Engineer: What surface does the binder cover on this target, a chemokine interleukin-8-like domain-containing protein from Elopomorpha?

The target sequence is MSFTVKVSQSWLCVVMLLLACTHCDPIKVNDCCMAVSNRYIRTPITSCKTQAPSHPCVQAVIFTSKGTDYCCSPRAPWVRAKMAELKRKGKPCTEWKKQK

The starting binder, an 84-residue minibinder, is GSSSSSDDDRTKRIIIRIIKIILDIIEKYLKKSGLATPELLENISDFRDMINDAGPDLTPEDLIEAFDDFIDFIIDIIEKKEKA

Predicted complex (target, then binder):
């Protein structure tokens, strides 16, 4: 579907910037989660850890999928449901152990 | 008892169907009202995907609770954008 607004270079740039600012990929864990994403992880989740807030780390649910740890928002609707599902499979979320 | 596990499956299917209908209505409303930001559409798509991925370990009660959480989450986003 094409744009209905006037198609000038300035309006296209504003639209693209707004789209880029509002769309975030899942956030991957390196040292700890310093930010979280609401994006749903569709790939199979093998384990779950929780991170308590501790500067600079924020409160997060860390899901492992295909060998990668993702920083997920506890507020995201799918996160709570996934935690409950994992608990029923005998894989309740455990505490994330920060290496340093 | 009379009915067994088939009642639980049927209840879950009905709930899923109802949720999908409501998601379609919400998406249509947001687009018509001019509130359909890329963020809101992405959240609706993500929740629809989660519903479609729902396996046997997700109970009817879990689905209802997740939908309630989703509605609260969406309303919060809409209110912040309208009145911020």

Analyst: It covers a target loop carrying N38, R39, Y40 and R42, along with R75 and the helical stretch from P77 to K89. Aromatic and small nonpolar side chains lie among several positive charges. The binder faces them with its second and third helices and the connecting loop. All structures and outcomes here come from computation, with no laboratory measurement behind them.

Engineer: The first trial is D62G in the binder's third helix. How does it fare?

Analyst: D62G is strongly disfavored by the calculation. Binder D62 forms a salt bridge with target R88, and the glycine variant has no dependable pose. Glycine removes the charge and makes a helix more flexible, so either effect could be responsible.

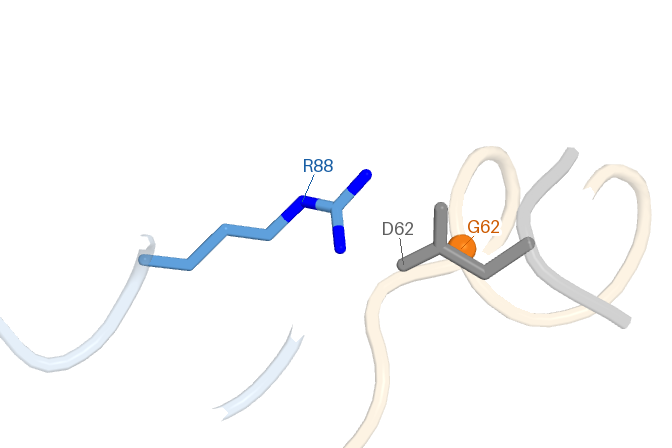
D62G beside target R88, with the old side chain in gray, the new one in orange and target residues in blue. Throughout, dashed lines are the polar contacts of just the one model drawn; the text goes by what most predictions agree on, which may be fewer bonds.

Engineer: What about M50V/K80N?

Analyst: The pair comes out far behind in the prediction. Binder M50, in the second helix, rests against target Y40 and W78, while binder K80, in the third, has no consistent target contact. The variant cannot be placed reliably. Valine may be too short to reach the rings, but neither replacement can be blamed alone.

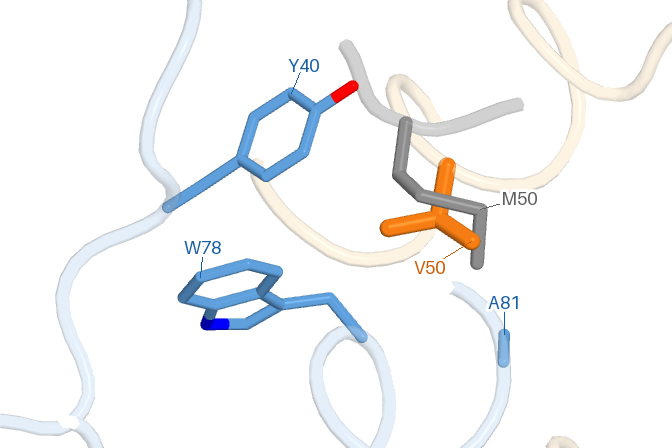
M50V with target Y40, W78 and A81.

Engineer: And D69E, in the third helix?

Analyst: D69E ranks much lower. Binder D69 touches target P77 and pairs with target R80, but with glutamate the binding arrangement becomes uncertain. The charge is unchanged, so the longer side chain may fit poorly here.

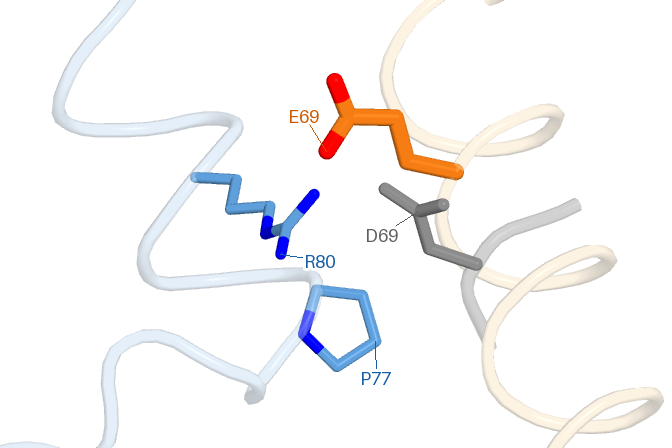
D69E with target P77 and R80.

Engineer: What does D49L do in the second helix?

Analyst: D49L ranks about level with the parent sequence and is not kept. Binder D49 lies against target Y40 and R42 and forms a salt bridge with the arginine. Leucine gives up the bridge but still touches both residues, suggesting that nonpolar contact can make up for the charge.

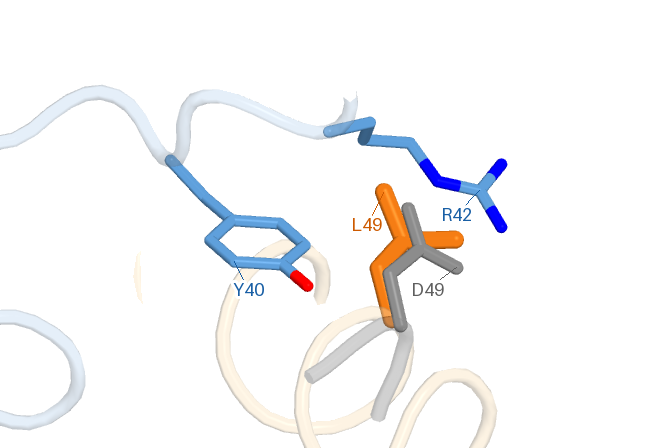
D49L with target Y40 and R42.

Engineer: And D49E at the same position?

Analyst: The calculation heavily disfavors D49E. No credible pose emerges to replace the aspartate's contacts with target Y40 and R42. Leucine, like aspartate, branches close to the backbone, whereas glutamate branches one carbon farther out. Shape may therefore matter more than charge here.

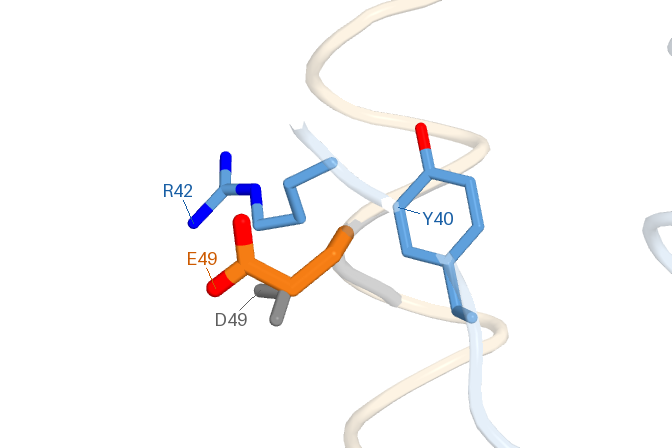
D49E, laid onto the earlier design's pose, with target Y40 and R42.

Engineer: How does F47V compare?

Analyst: F47V falls far behind in the prediction. Binder F47, in the second helix, sits against target P77, and the valine variant's placement is unresolved. Aromatic rings pack well against proline, and a small side chain probably cannot supply that surface.

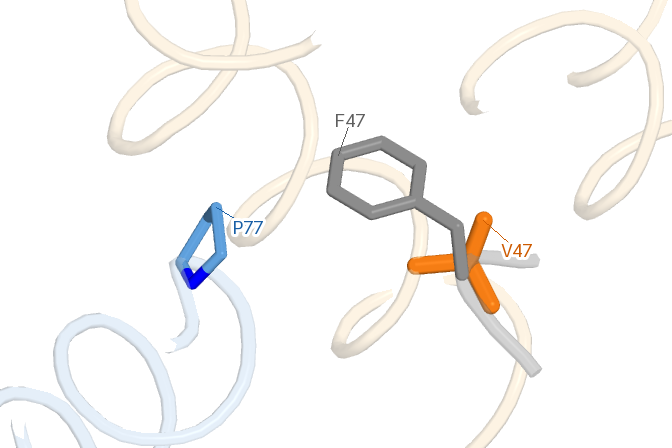
F47V with target P77.

Engineer: What happens with E42Y, also in the second helix?

Analyst: E42Y ranks far lower. Binder E42 hydrogen-bonds to target H23 and both touches and pairs with target R39. Tyrosine leaves no trustworthy pose. It trades a flexible acid for a bulky neutral ring, which may be hard to accommodate there.

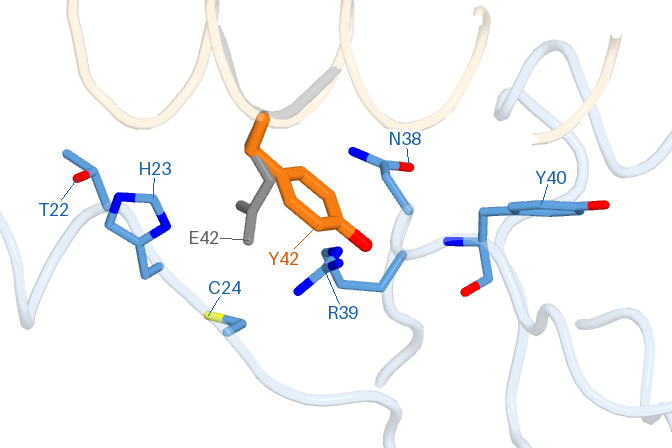
E42Y, laid onto the earlier design's pose, with target residues including H23, N38, R39 and Y40.

Engineer: And nearby in that helix, E39Q?

Analyst: E39Q is disfavored by the calculation. Binder E39 has no persistent contact with the target, yet the glutamine variant cannot be positioned with confidence. The contacts do not explain this result.

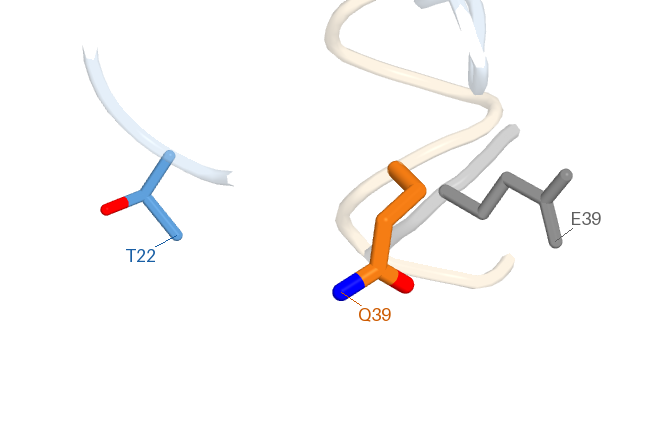
E39Q with target T22.

Engineer: What is the outcome for M50F?

Analyst: M50F comes out ahead in the prediction and becomes the parent sequence. Phenylalanine keeps methionine's contacts with target Y40 and W78 and also reaches A81, while binder L58 gains contact with target E85. A broad, rigid ring plausibly fills the space between the target's loop and helix more completely.

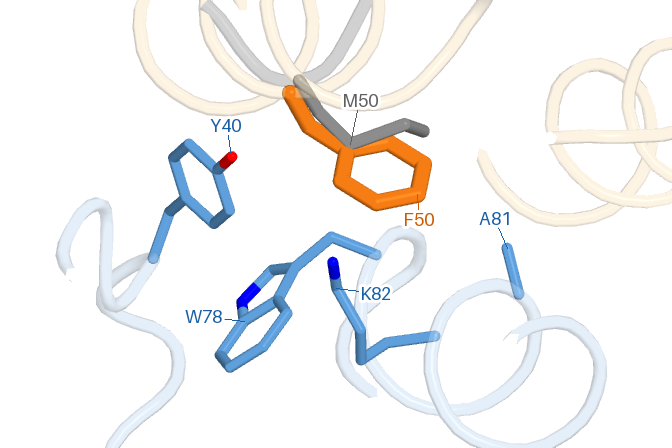
M50F with target Y40, W78, A81 and K82.

Engineer: With F50 in place, what does D57W do?

Analyst: D57W ranks lower. In this parent sequence, binder D57, in the second helix, touches target E85 and K89, sitting near the like charge of the first and forming a salt bridge with the second. Tryptophan touches both and adds a backbone hydrogen bond to target R88, while binder K80 moves away from target R75. Relieving those like-charge encounters apparently does not offset the lost bridge or the added bulk.

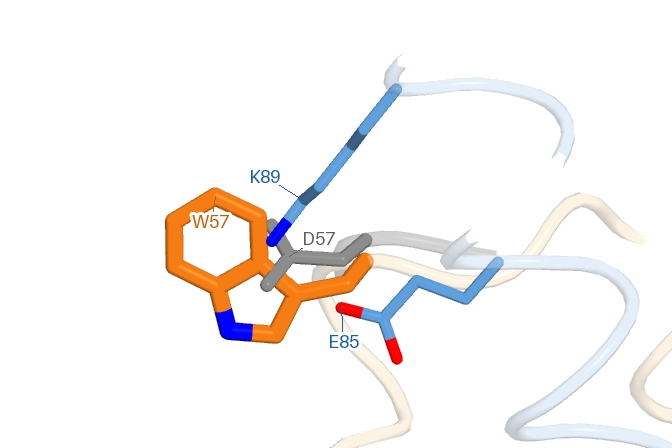
D57W with target E85 and K89.

Engineer: How about D76E in the third helix?

Analyst: D76E leaves the ranking essentially unchanged, so the parent sequence stays. Either acid forms a salt bridge with target R75, and in the variant binder D57 gains a backbone hydrogen bond to target R88. The flexible arginine can presumably meet an acid of either length.

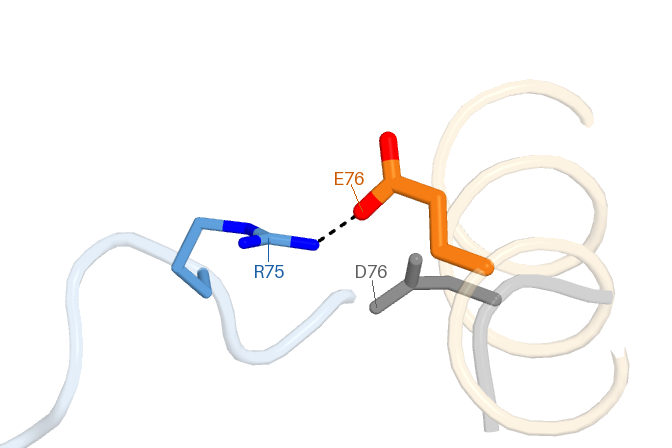
D76E with target R75.

Engineer: And D46L in the second helix?

Analyst: D46L is sharply disfavored by the calculation. Binder D46 pairs with target R39, touches Y40 and hydrogen-bonds to the Y40 backbone. With leucine, the model settles on no reliable complex. A hydrocarbon side chain can make neither polar interaction, which probably explains the drop.

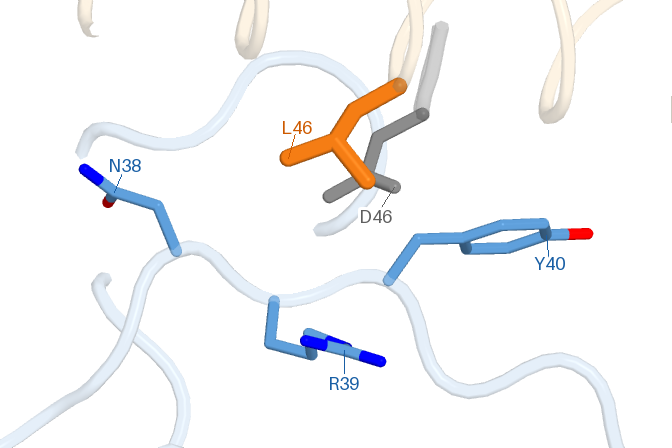
D46L with target N38, R39 and Y40.

Engineer: What does D53R bring, farther along that helix?

Analyst: D53R comes out behind in the prediction. Binder D53 touches and hydrogen-bonds to target Y40 and forms a salt bridge with target R42. Arginine touches both but loses those polar interactions and puts a positive charge beside R42. Binder D46 picks up a bridge to R42, apparently too little to compensate.

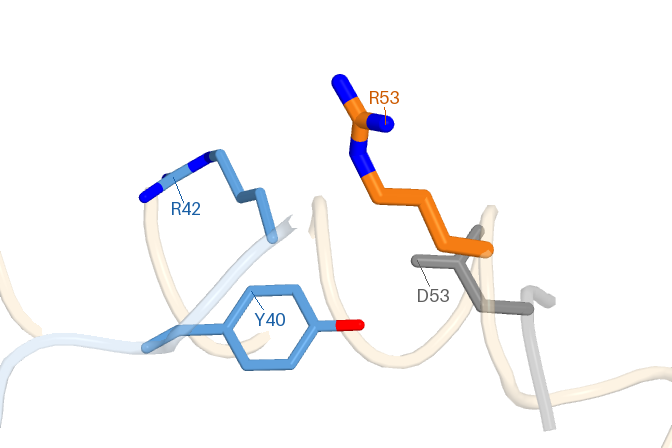
D53R with target Y40 and R42.

Engineer: How does L58K fare, in the loop between the binder's second and third helices?

Analyst: L58K ranks much lower. Binder L58 nestles against target A81 and E85, while the lysine variant has no well-defined pose. Lysine might seem a natural partner for E85, but the result suggests that this spot suits a nonpolar side chain better.

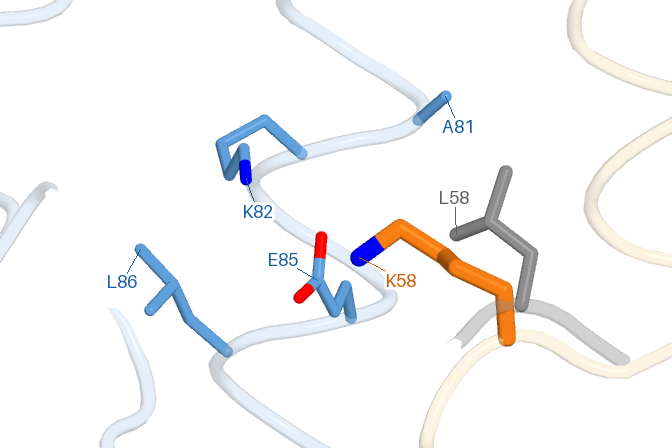
L58K, laid onto the earlier design's pose, with target A81, K82, E85 and L86.

Engineer: What about F47A/D49E together?

Analyst: The calculation strongly disfavors F47A/D49E. The parent sequence has F47 against target P77 and D49 against target Y40 and R42, and the variant's docking is uncertain. D49E alone ranks far below the starting design, as does shrinking F47 to valine. Both replacements are thus suspect, but their shares cannot be separated.

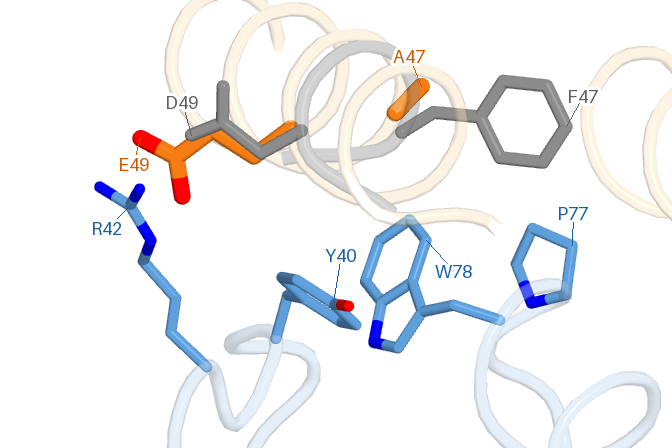
F47A/D49E with target Y40, R42, P77 and W78.

Engineer: And the combination E42Q/D62E?

Analyst: E42Q/D62E is favored by the calculation and joins F50 in the parent sequence. Binder Q42 still touches target R39 but loses the salt bridge. Binder E62 keeps the bridge to target R88 and now also lies against that side chain. Meanwhile, binder D57 gains a backbone hydrogen bond to R88 and loses its bridge to target K89. A closer fit around R88 may outweigh the lost charge pairs, though neither replacement is tested alone.

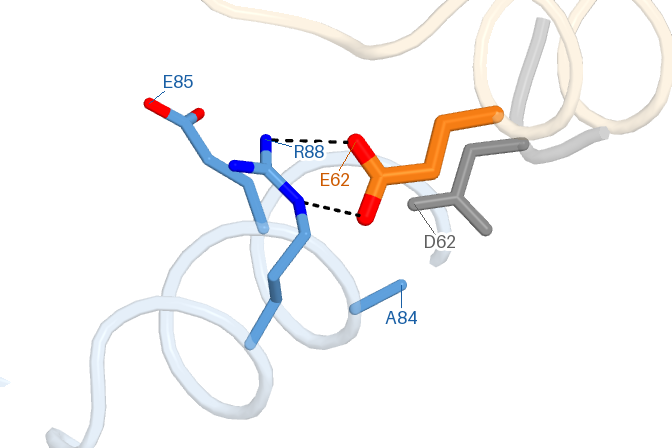
D62E with target A84, E85 and R88.

Engineer: What does I22G do in the binder's first helix?

Analyst: I22G ranks higher and is carried into the parent sequence. Neither isoleucine nor glycine makes steady contact with the target, so the interface offers no explanation. Glycine usually destabilizes helices, which makes this a poor basis for a general rule.

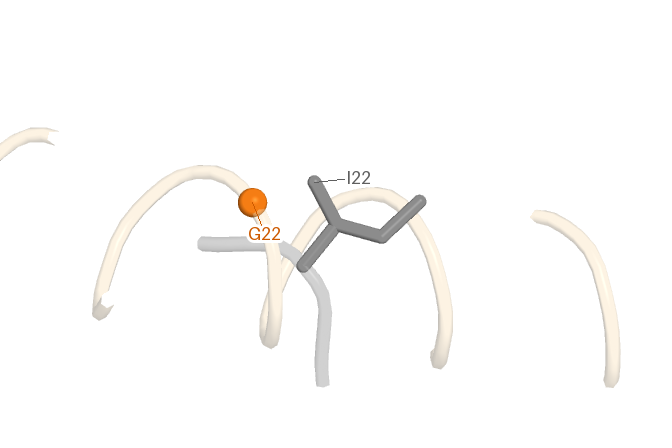
I22G, with no target residue close enough to be drawn.

Engineer: How does L58T compare?

Analyst: L58T comes out far behind in the prediction. Binder L58 now rests on target E85, whereas threonine only grazes E85 and R88. Binder E62 also stops lying against R88. Binder D57 regains contact and a salt bridge with target K89, and binder D69 gains contact with target P77, without rescuing the ranking. Together with L58K, this suggests that leucine's nonpolar bulk helps seat the loop.

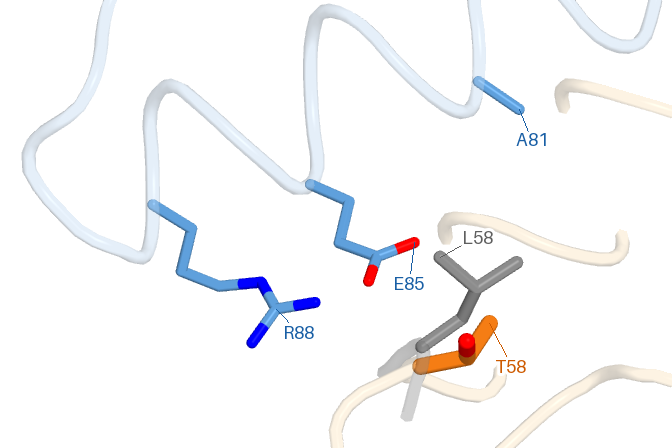
L58T with target A81, E85 and R88.

Engineer: And D69P?

Analyst: D69P is heavily disfavored by the calculation. In this parent sequence, binder D69 only brushes target P77 and R80. Proline does rest against R80, but binder F73 loses contact with target R75, and binder K80 also moves away from it. Proline lacks the backbone hydrogen that a helix needs, so it may distort the third helix.

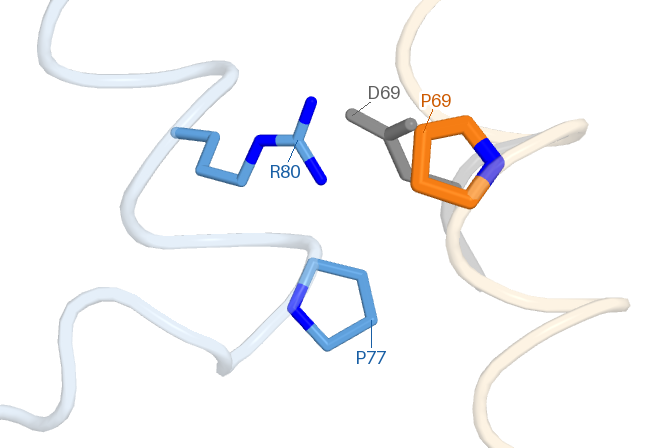
D69P with target P77 and R80.

Engineer: Which design ranks best overall?

Analyst: The one carrying I22G/E42Q/M50F/D62E. It ranks far above the starting design, and its modelled interface is confident.

Its sequence is GSSSSSDDDRTKRIIIRIIKIGLDIIEKYLKKSGLATPELLQNISDFRDFINDAGPDLTPEELIEAFDDFIDFIIDIIEKKEKA

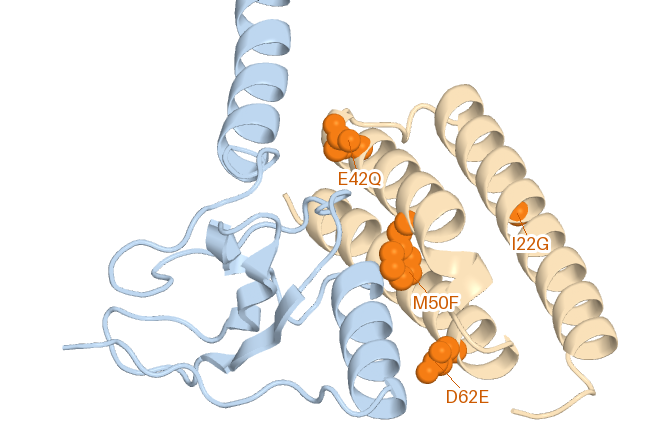
The whole final complex, with the target in pale blue, the binder in pale orange and side chains that differ from the start as orange spheres.

Engineer: So what does this target want from a binder?

Analyst: The predictions favor a nonpolar center bordered by well-placed acids. Binder F50 spans target Y40, W78 and A81, and binder L58 rests on target E85. Binder F47, F70 and F73 gather around target P77, although only F47 is varied among those.

Along the target's loop, they favor binder D46 for R39 and the Y40 backbone, and binder D53 for Y40 and R42. Binder position 49 accepts aspartate or leucine. Either acid at binder position 76 serves target R75. Binder E62 against target R88 and binder Q42 against target R39 are favored as a pair.

The predictions argue against shrinking binder F47, putting lysine or threonine at 58, removing the acid at 46 or 62, reversing the charge at 53, and adding a bulky ring at 42 or 57. Glutamine at 39 and proline at 69 are also disfavored. Even keeping the charge is no guarantee: glutamate in place of aspartate ranks far lower at binder positions 49 and 69, so each acid's length needs to suit its site.